# Mutating a helical minibinder against a DUF4325 domain

A methionine sits on one helix of a bacterial DUF4325 domain-containing protein, with a valine and an isoleucine beside it and charged residues on either side. Together with nearby loops rich in arginine, it forms the site addressed by an 88-residue minibinder. All structures and binding effects described here were inferred by computation, and none was observed in an experiment.

Target sequence: MEAIDVGNTFYHRLVNRDRQQGDGKHTAVEFREKFLTKFDNIESWKNISATITFDFKNVQKIGPSFANEAFAYFMKYANPSNFEKVIKFINISKVAEMIIKEELQTGYSKK

Starting binder: SNLPPFDDQIIDSVSRAVRLMRRLLRIWLRYRDTGSEAARELRSITLGLVAHIRDTLDNTSSEGATRRQARLKRRFRRIARRIERAAQ

Folding the sequences together gives this model.
């Protein structure tokens, strides 16, 4: 199963949570709906049979609000450890990885 | 204008990042004198986060800035200065 080239198949700046006006239409809501709808259920996280890998090679930036909406959304189903077993990132900068991890932890703690 | 507004979404993102910067600085300073690779990596990540948020603020419209927005920018500048001084 090949990794999804996020920068080329979606957008290179992952900074818009859900803004419907202005320049941005590549929202975290759209990202989740495009790539992650099959994981929008509890069973995908209990009996891990499918995974998805995102290649961040062509991603220039991810913001906390985007990471929260696109990824921390799933903390209603899973903990951060189980999230990392299902949703995998390659070619991701340490800053981007830290932003995602922080949002997962925060989202899980506040559920 | 082409720049996104400094709206609640940006406020939320910057606020979350400032909190993370404070936590990372605290951890880094605890372990800075060990000379470990982990401490050097924390320094790099923390400086990178400062650059990341500075870029966000530089690419956000400043028209109609509120007191809340100005206060958040000051909080960011304060923590960023602390981090940059610690990195020297």
């Amino acid at each position: 199963m090949e990794a999804i080239d996020v920068g080329n198949t979606f957008y290179h700046r992952l900074v818009n949570r859900d803004r419907q006006q202005g320049d941005g239409k590549h929202t975290a809501v759209e990202f989740r709906e495009k790539f992650l709808t099959k994981f929008d259920n509890i069973e995908s996280w209990k009996n891990i049979s499918a995974t998805i890998t995102f290649d961040f090679k062509n991603v220039q930036k991810i913001g906390p609000s985007f990471a929260n909406e696109a990824f921390a959304y799933f903390m209603k189903y899973a903990n951060p450890s189980n999230f990392e077993k299902v949703i995998k990132f390659i070619n991701i900068s340490k800053v981007a990885e830290m932003i995602i991890k922080e949002e997962l932890q925060t989202g899980y703690s506040k559920k | 204008s082409n720049l996104p507004p400094f709206d609640d979404q940006i406020i939320d993102s910057v606020s979350r990042a400032v909190r993370l910067m404070r936590r990372l600085l605290r951890i880094w300073l605890r372990y800075r004198d060990t000379g470990s690779e982990a401490a050097r990596e924390l320094r790099s990540i923390t400086l990178g986060l400062v650059a990341h948020i500075r870029d966000t603020l530089d690419n956000t419209s400043s028209e109609g800035a509120t007191r809340r927005q100005a206060r958040l920018k000051r909080r960011f500048r304060r923590i960023a200065r602390r981090i940059e001084r610690a990195a020297q």

In the starting model, the binder's N-terminal loop and the beginning of its first helix met the target's Val15 to Arg19 loop. The first helix continued past the target's Pro64 and Ser65 toward Met98, Glu102 and Glu103, while the second ran from the target's Lys94 to Lys61 and Arg13. Each variant was built on the best design so far and compared with it, and its mutations were kept only if it came out ahead.

## Gln9 to Arg

Changing Gln9 to Arg in the binder's first helix was predicted to impair binding severely. The glutamine had rested against the target's Asn16 and Arg17 and made hydrogen bonds with Val15 and Ser65. With arginine, the binder could not be placed reliably, perhaps because the new positive charge was repelled by the target's Arg17 and Arg19.

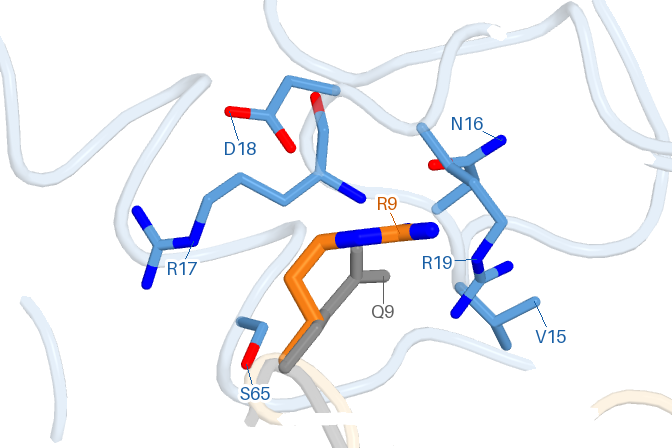
Gln9 to Arg, overlaid on the earlier pose near the target's Val15 to Arg19 and Ser65, with the old side chain gray, the new one orange and target residues blue. These views use one predicted model apiece and draw its polar contacts as dashes; the description keeps to bonds found in a majority of the models.

## Ile11 to Arg

Ile11 to Arg, also in the first helix, was predicted to be strongly deleterious. The isoleucine had no consistent contact with the target, yet the variant yielded no trustworthy binding geometry. Contacts do not explain this, though the isoleucine may have supported the binder's own fold.

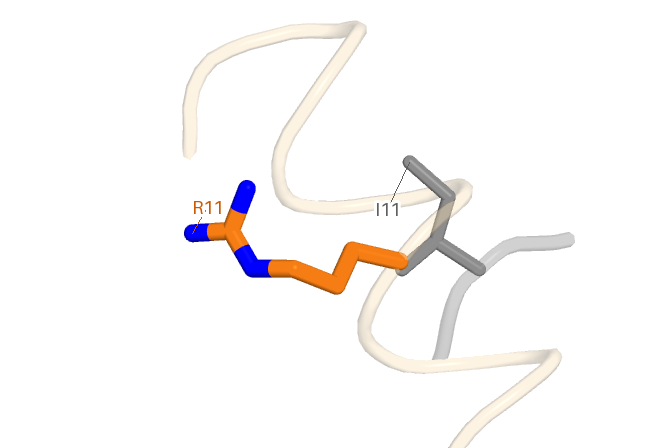
Ile11 to Arg, overlaid on the earlier pose, with no target residue near enough to draw.

## Gln9 to Asp, Ser13 to Asp and Leu72 to Ile

With Gln9 to Asp, Ser13 to Asp and Leu72 to Ile together, the modelled interface improved greatly. The binder's Asp9 formed a salt bridge with the target's Arg17, taking over from the binder's Asp12, although it lay near the like charge of the target's Asp18. The binder's Ser13 had only grazed the target's Pro64 and Ser65, whereas Asp13 nestled against both and hydrogen-bonded to the serine's backbone and side chain. A carboxylate suits such a spot, where a helix begins and backbone NH groups are exposed. Ile72, in the binder's third helix, stayed off the interface. Their separate contributions were unresolved, and all three were carried forward.

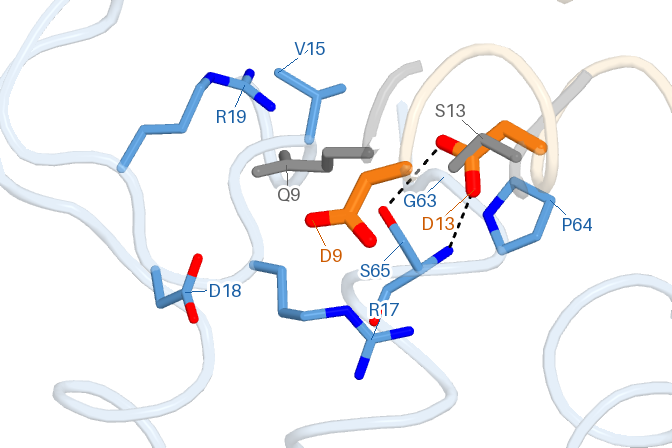
Gln9 to Asp and Ser13 to Asp, with target residues including Arg17, Asp18, Pro64 and Ser65.

## Gly48 to Ser

The variant with Gly48 to Ser in the second helix was predicted to bind much more tightly, and became the best design so far. Both residues merely brushed the target's Val95. Elsewhere, the binder's Arg16 settled against the target's Pro64 and its Leu24 against Met98, while its Leu20 left Glu102 and its Leu49 left Ile99. These shifts offer no clear explanation, but serine may have steadied the helix, since glycine is unusually flexible.

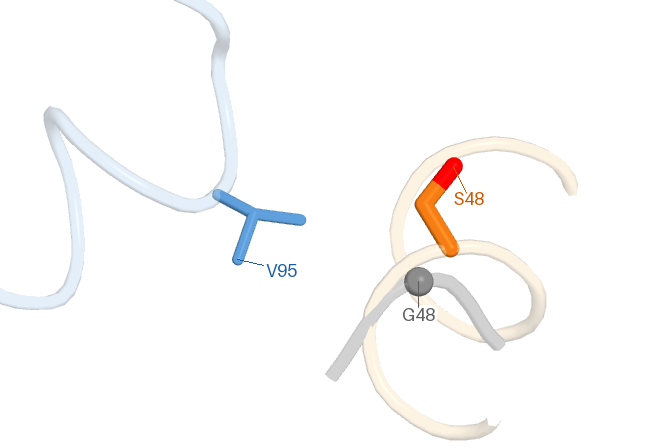
Gly48 to Ser beside the target's Val95.

## Asn2 to Lys

Asn2 to Lys, in the binder's N-terminal loop, was predicted to be neutral and was not kept. The asparagine had skimmed the target's Gly22 and Asp23, and the lysine found no lasting partner, suggesting that this position contributed little.

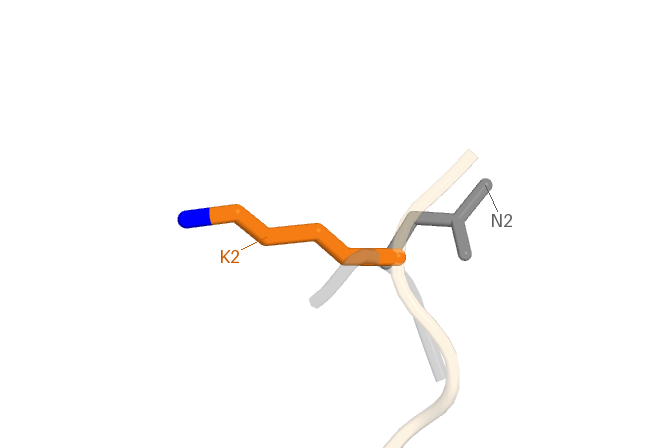
Asn2 to Lys, with no target residue within drawing range.

## Pro4 to Asn, Arg16 to His and Arg23 to His

The modelled interface deteriorated sharply with Pro4 to Asn, Arg16 to His and Arg23 to His. Position 4 lost its packing against the target's Asp23. In the binder's first helix, His16 exchanged a salt bridge with the target's Glu103 for a hydrogen bond, and His23 lost the bridge to Glu102 altogether. Histidine is shorter than arginine and mostly uncharged, so it may have served this acidic patch poorly, though no single mutation could be blamed.

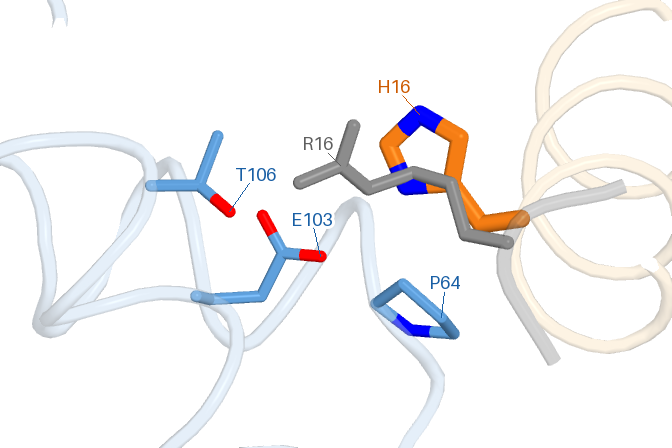
Arg16 to His near the target's Pro64, Glu103 and Thr106.

## Arg16 to Leu, Glu41 to Gly and Asp55 to His

Combining Arg16 to Leu, Glu41 to Gly and Asp55 to His was predicted to weaken binding greatly. The binder adopted a different pose, in which none of the new residues held a contact. Salt bridges vanished from its position 16 to the target's Glu103, and from its position 55 to the target's Arg13 and Lys61. Those charge pairs may have helped orient the binder, and glycine may also have loosened its second helix.

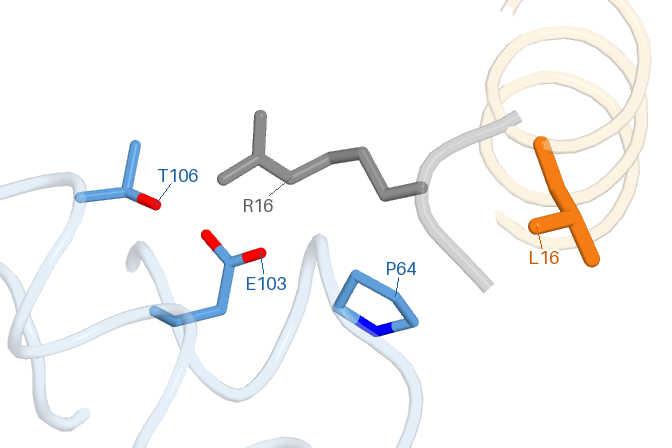
Arg16 to Leu, shown with the target's Pro64, Glu103 and Thr106.

## Asp9 to Ser, Glu41 to Thr and Thr56 to Lys

Asp9 to Ser, Glu41 to Thr and Thr56 to Lys were together predicted to be highly deleterious, and no dependable pose emerged. The binder's Asp9 had paired with the target's Arg17, its Glu41 had grazed Lys94, and its Thr56 had hydrogen-bonded to Lys61. Placing a lysine opposite another lysine was one plausible cause.

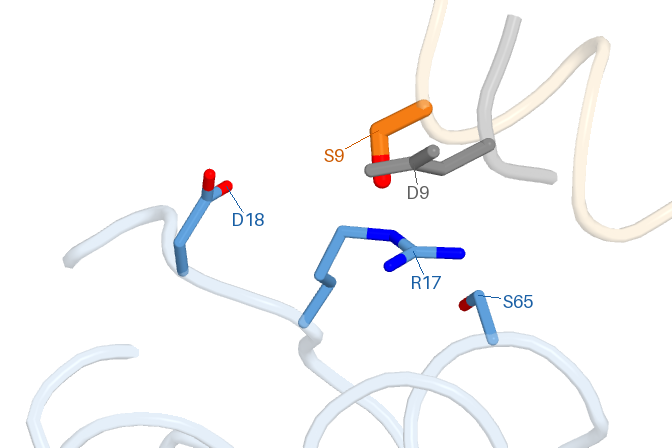
Asp9 to Ser by the target's Arg17, Asp18 and Ser65.

## Pro4 to Glu, Arg23 to Lys and Thr56 to Gln

The variant carrying Pro4 to Glu, Arg23 to Lys and Thr56 to Gln was predicted to bind far more weakly. The binder's Glu4 traded packing on the target's Asp23 for a salt bridge with Arg13, and its Lys23 preserved the bridge to Glu102. However, Gln56 lost the hydrogen bond to the target's Lys61, and Asp9 lost its bridge to Arg17, which passed to the binder's Asp12. The new charge pair apparently could not offset the other changes.

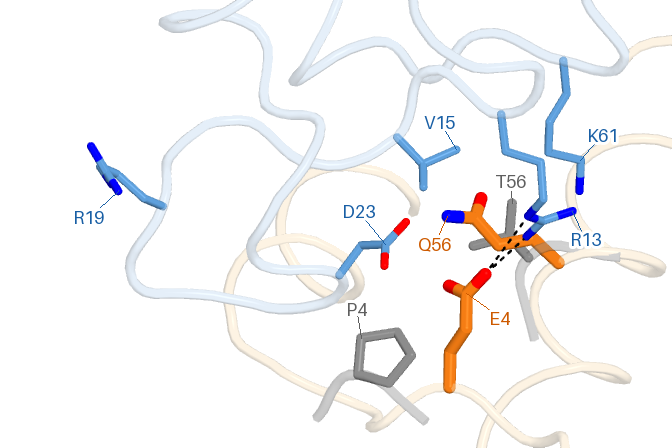
Pro4 to Glu and Thr56 to Gln, with target residues including Arg13, Asp23 and Lys61.

## Asp9 to Gln

Asp9 to Gln, restoring the original residue, was predicted to improve binding and was carried forward. In place of the salt bridge, glutamine hydrogen-bonded to the backbone of the target's Arg17 and lay against Arg17 and Ser65. The binder's Pro5 also came to rest on the target's Arg19. A neutral amide probably helped by avoiding repulsion from the target's Asp18. This suggested that the earlier triple mutation owed its gain to Asp13 or Ile72, with the contacts pointing to Asp13.

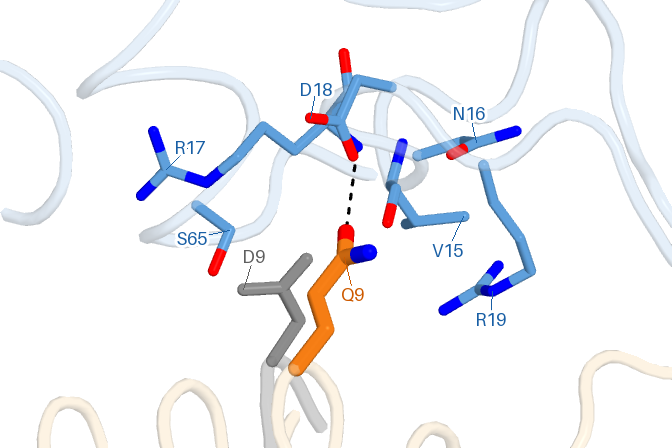
Asp9 to Gln beside the target's Val15 to Arg19 and Ser65.

## Ile10 to Thr

Ile10 to Thr, in the first helix, was predicted to impair binding substantially. Threonine gained a hydrogen bond to the target's Arg19, which isoleucine had only brushed, while the binder's His52 slipped off the target's Val95. The lost hydrophobic bulk may have mattered more than the added bond.

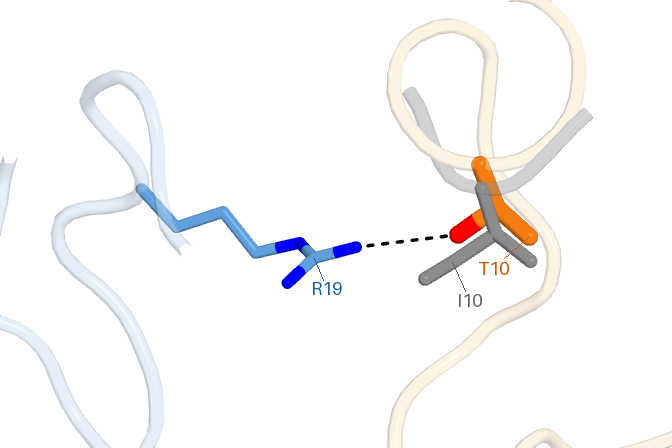
Ile10 to Thr next to the target's Arg19.

## Arg16 to Ser, Ala17 to Val and Glu41 to Met

Arg16 to Ser, Ala17 to Val and Glu41 to Met left predicted binding about the same and were not adopted. The binder's Ser16 still touched the target's Pro64, losing both the bridge to Glu103 and the unfavorable closeness to Lys110. Its Val17 fitted against Pro64 more fully than alanine had, and its Met41 remained marginal at Lys94. The Glu103 bridge therefore seemed dispensable, at least in this combination.

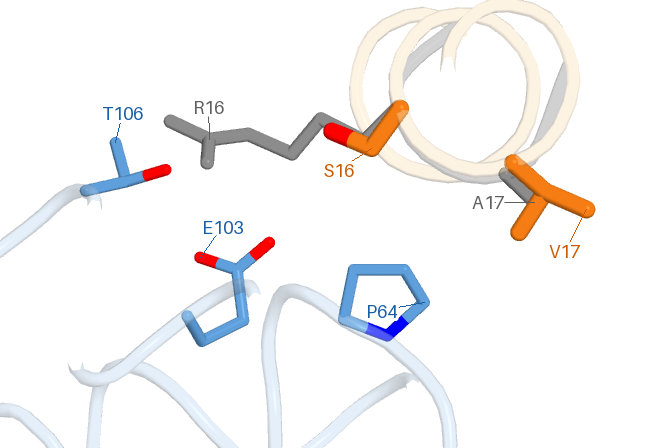
Arg16 to Ser and Ala17 to Val near the target's Pro64, Glu103 and Thr106.

## Thr56 to Ala

With Thr56 to Ala in the second helix, the modelled interface deteriorated markedly. Lacking a hydroxyl, alanine could not hydrogen-bond to the target's Lys61, and the binder's His52 also lost its backbone hydrogen bond to that lysine. A short polar side chain appeared to matter here, consistent with the earlier variants containing Lys56 or Gln56.

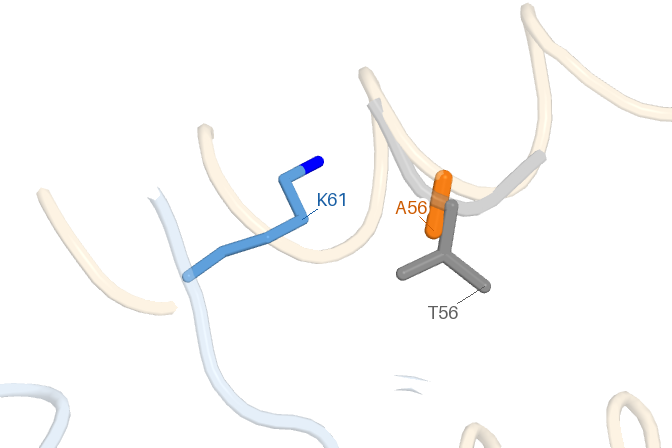
Thr56 to Ala facing the target's Lys61.

## Ala51 to Pro

Ala51 to Pro was predicted to be very damaging to binding. Neither residue made steady contact with the target. Proline interrupts helical hydrogen bonding, so it probably strained the binder's second helix just before His52, Asp55 and Thr56.

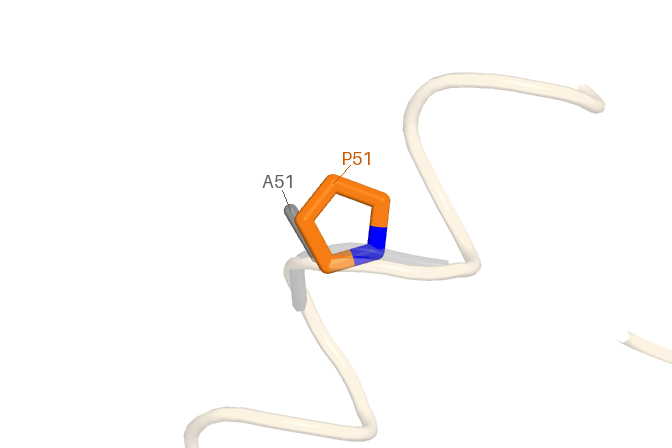
Ala51 to Pro, with no target residue close enough to show.

## Glu41 to Thr, Asn59 to Ser and Arg77 to Gln

Much weaker binding was predicted for Glu41 to Thr, Asn59 to Ser and Arg77 to Gln. The binder's position 41 lost its faint contact with the target's Lys94, position 59 still skimmed the target's Arg13, and position 77 stayed away in the third helix. Such small contact changes did not account for the drop.

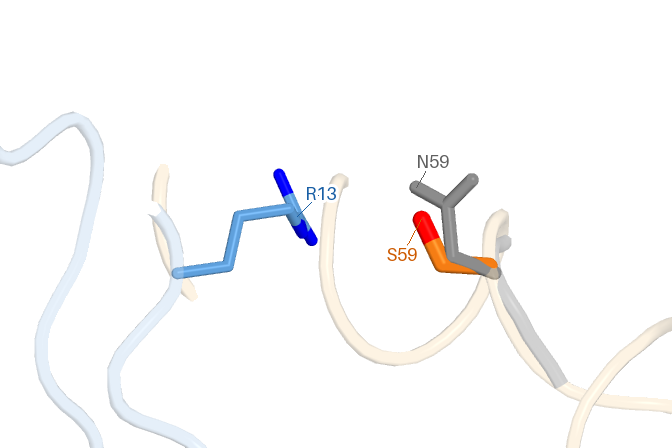
Asn59 to Ser near the target's Arg13.

## Pro4 to Gln, Leu20 to Phe and Leu24 to Phe

Pro4 to Gln, Leu20 to Phe and Leu24 to Phe were jointly predicted to impair binding heavily. Both phenylalanines stayed against the target's Met98, and Phe20 also reached Glu102. The binder's Gln4 hydrogen-bonded to the target's Arg19 instead of resting on Asp23. The rings may have been too bulky, or losing proline may have loosened the binder's loop.

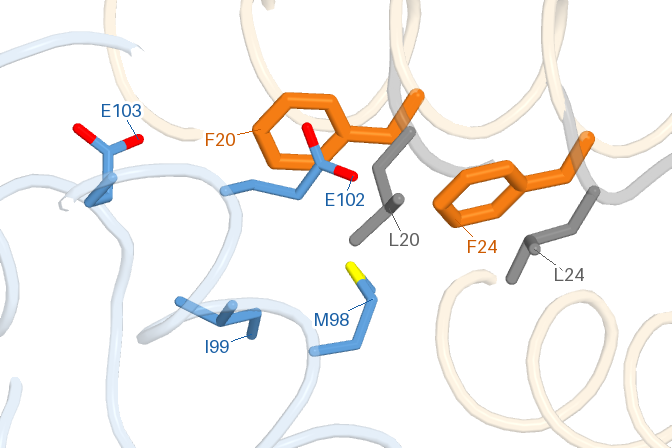
Leu20 to Phe and Leu24 to Phe with the target's Met98, Ile99, Glu102 and Glu103.

## Asn59 to Gln

Asn59 to Gln, in the loop after the second helix, was predicted to make little difference and was set aside. Either amide only grazed the target's Arg13, and the loss of packing between the binder's Pro5 and the target's Arg19 had no evident cost.

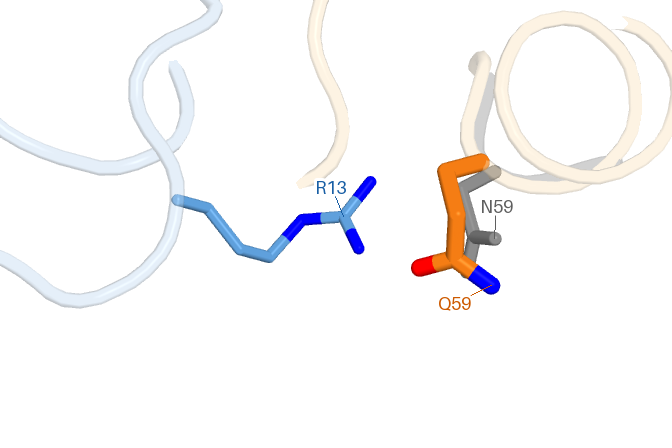
Asn59 to Gln alongside the target's Arg13.

## The final design

The best design overall carried Ser13 to Asp, Gly48 to Ser and Leu72 to Ile, with glutamine back at position 9. It was predicted to bind far more tightly than the starting design, through a confidently modelled interface.

Final binder: SNLPPFDDQIIDDVSRAVRLMRRLLRIWLRYRDTGSEAARELRSITLSLVAHIRDTLDNTSSEGATRRQARIKRRFRRIARRIERAAQ

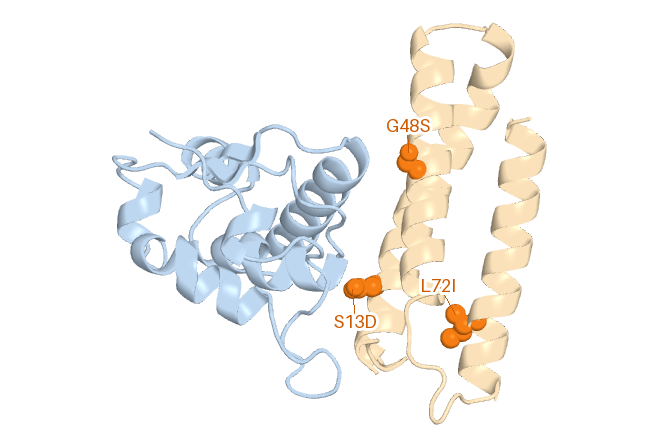
The whole final complex, with the target pale blue, the binder pale orange and side chains that differ from the start as orange spheres.

## What this target wants

The predictions favored a hydrophobic center with closely matched polar edges. The binder's Leu20, Leu24 and Ile45 covered the target's Met98, while its Leu49 and His52 met Val95. At one edge, the models favored a neutral glutamine at binder position 9 against the target's Arg17, and probably aspartate at 13 against Ser65. At the other, the binder's Thr56 held the target's Lys61, supported by His52 and Asp55. Salt bridges also joined the binder's Asp7 to the target's Arg19 and its Arg23 to Glu102, whereas Arg16 looked replaceable.

The predictions also favored serine over glycine at binder position 48, and keeping isoleucine at 10 and 11. They argued against arginine at 9, proline at 51 and removing the hydroxyl at 56. Replacing Pro4, putting lysine at 56 or using aromatics at 20 and 24 looked risky too, although these were tested only alongside other mutations.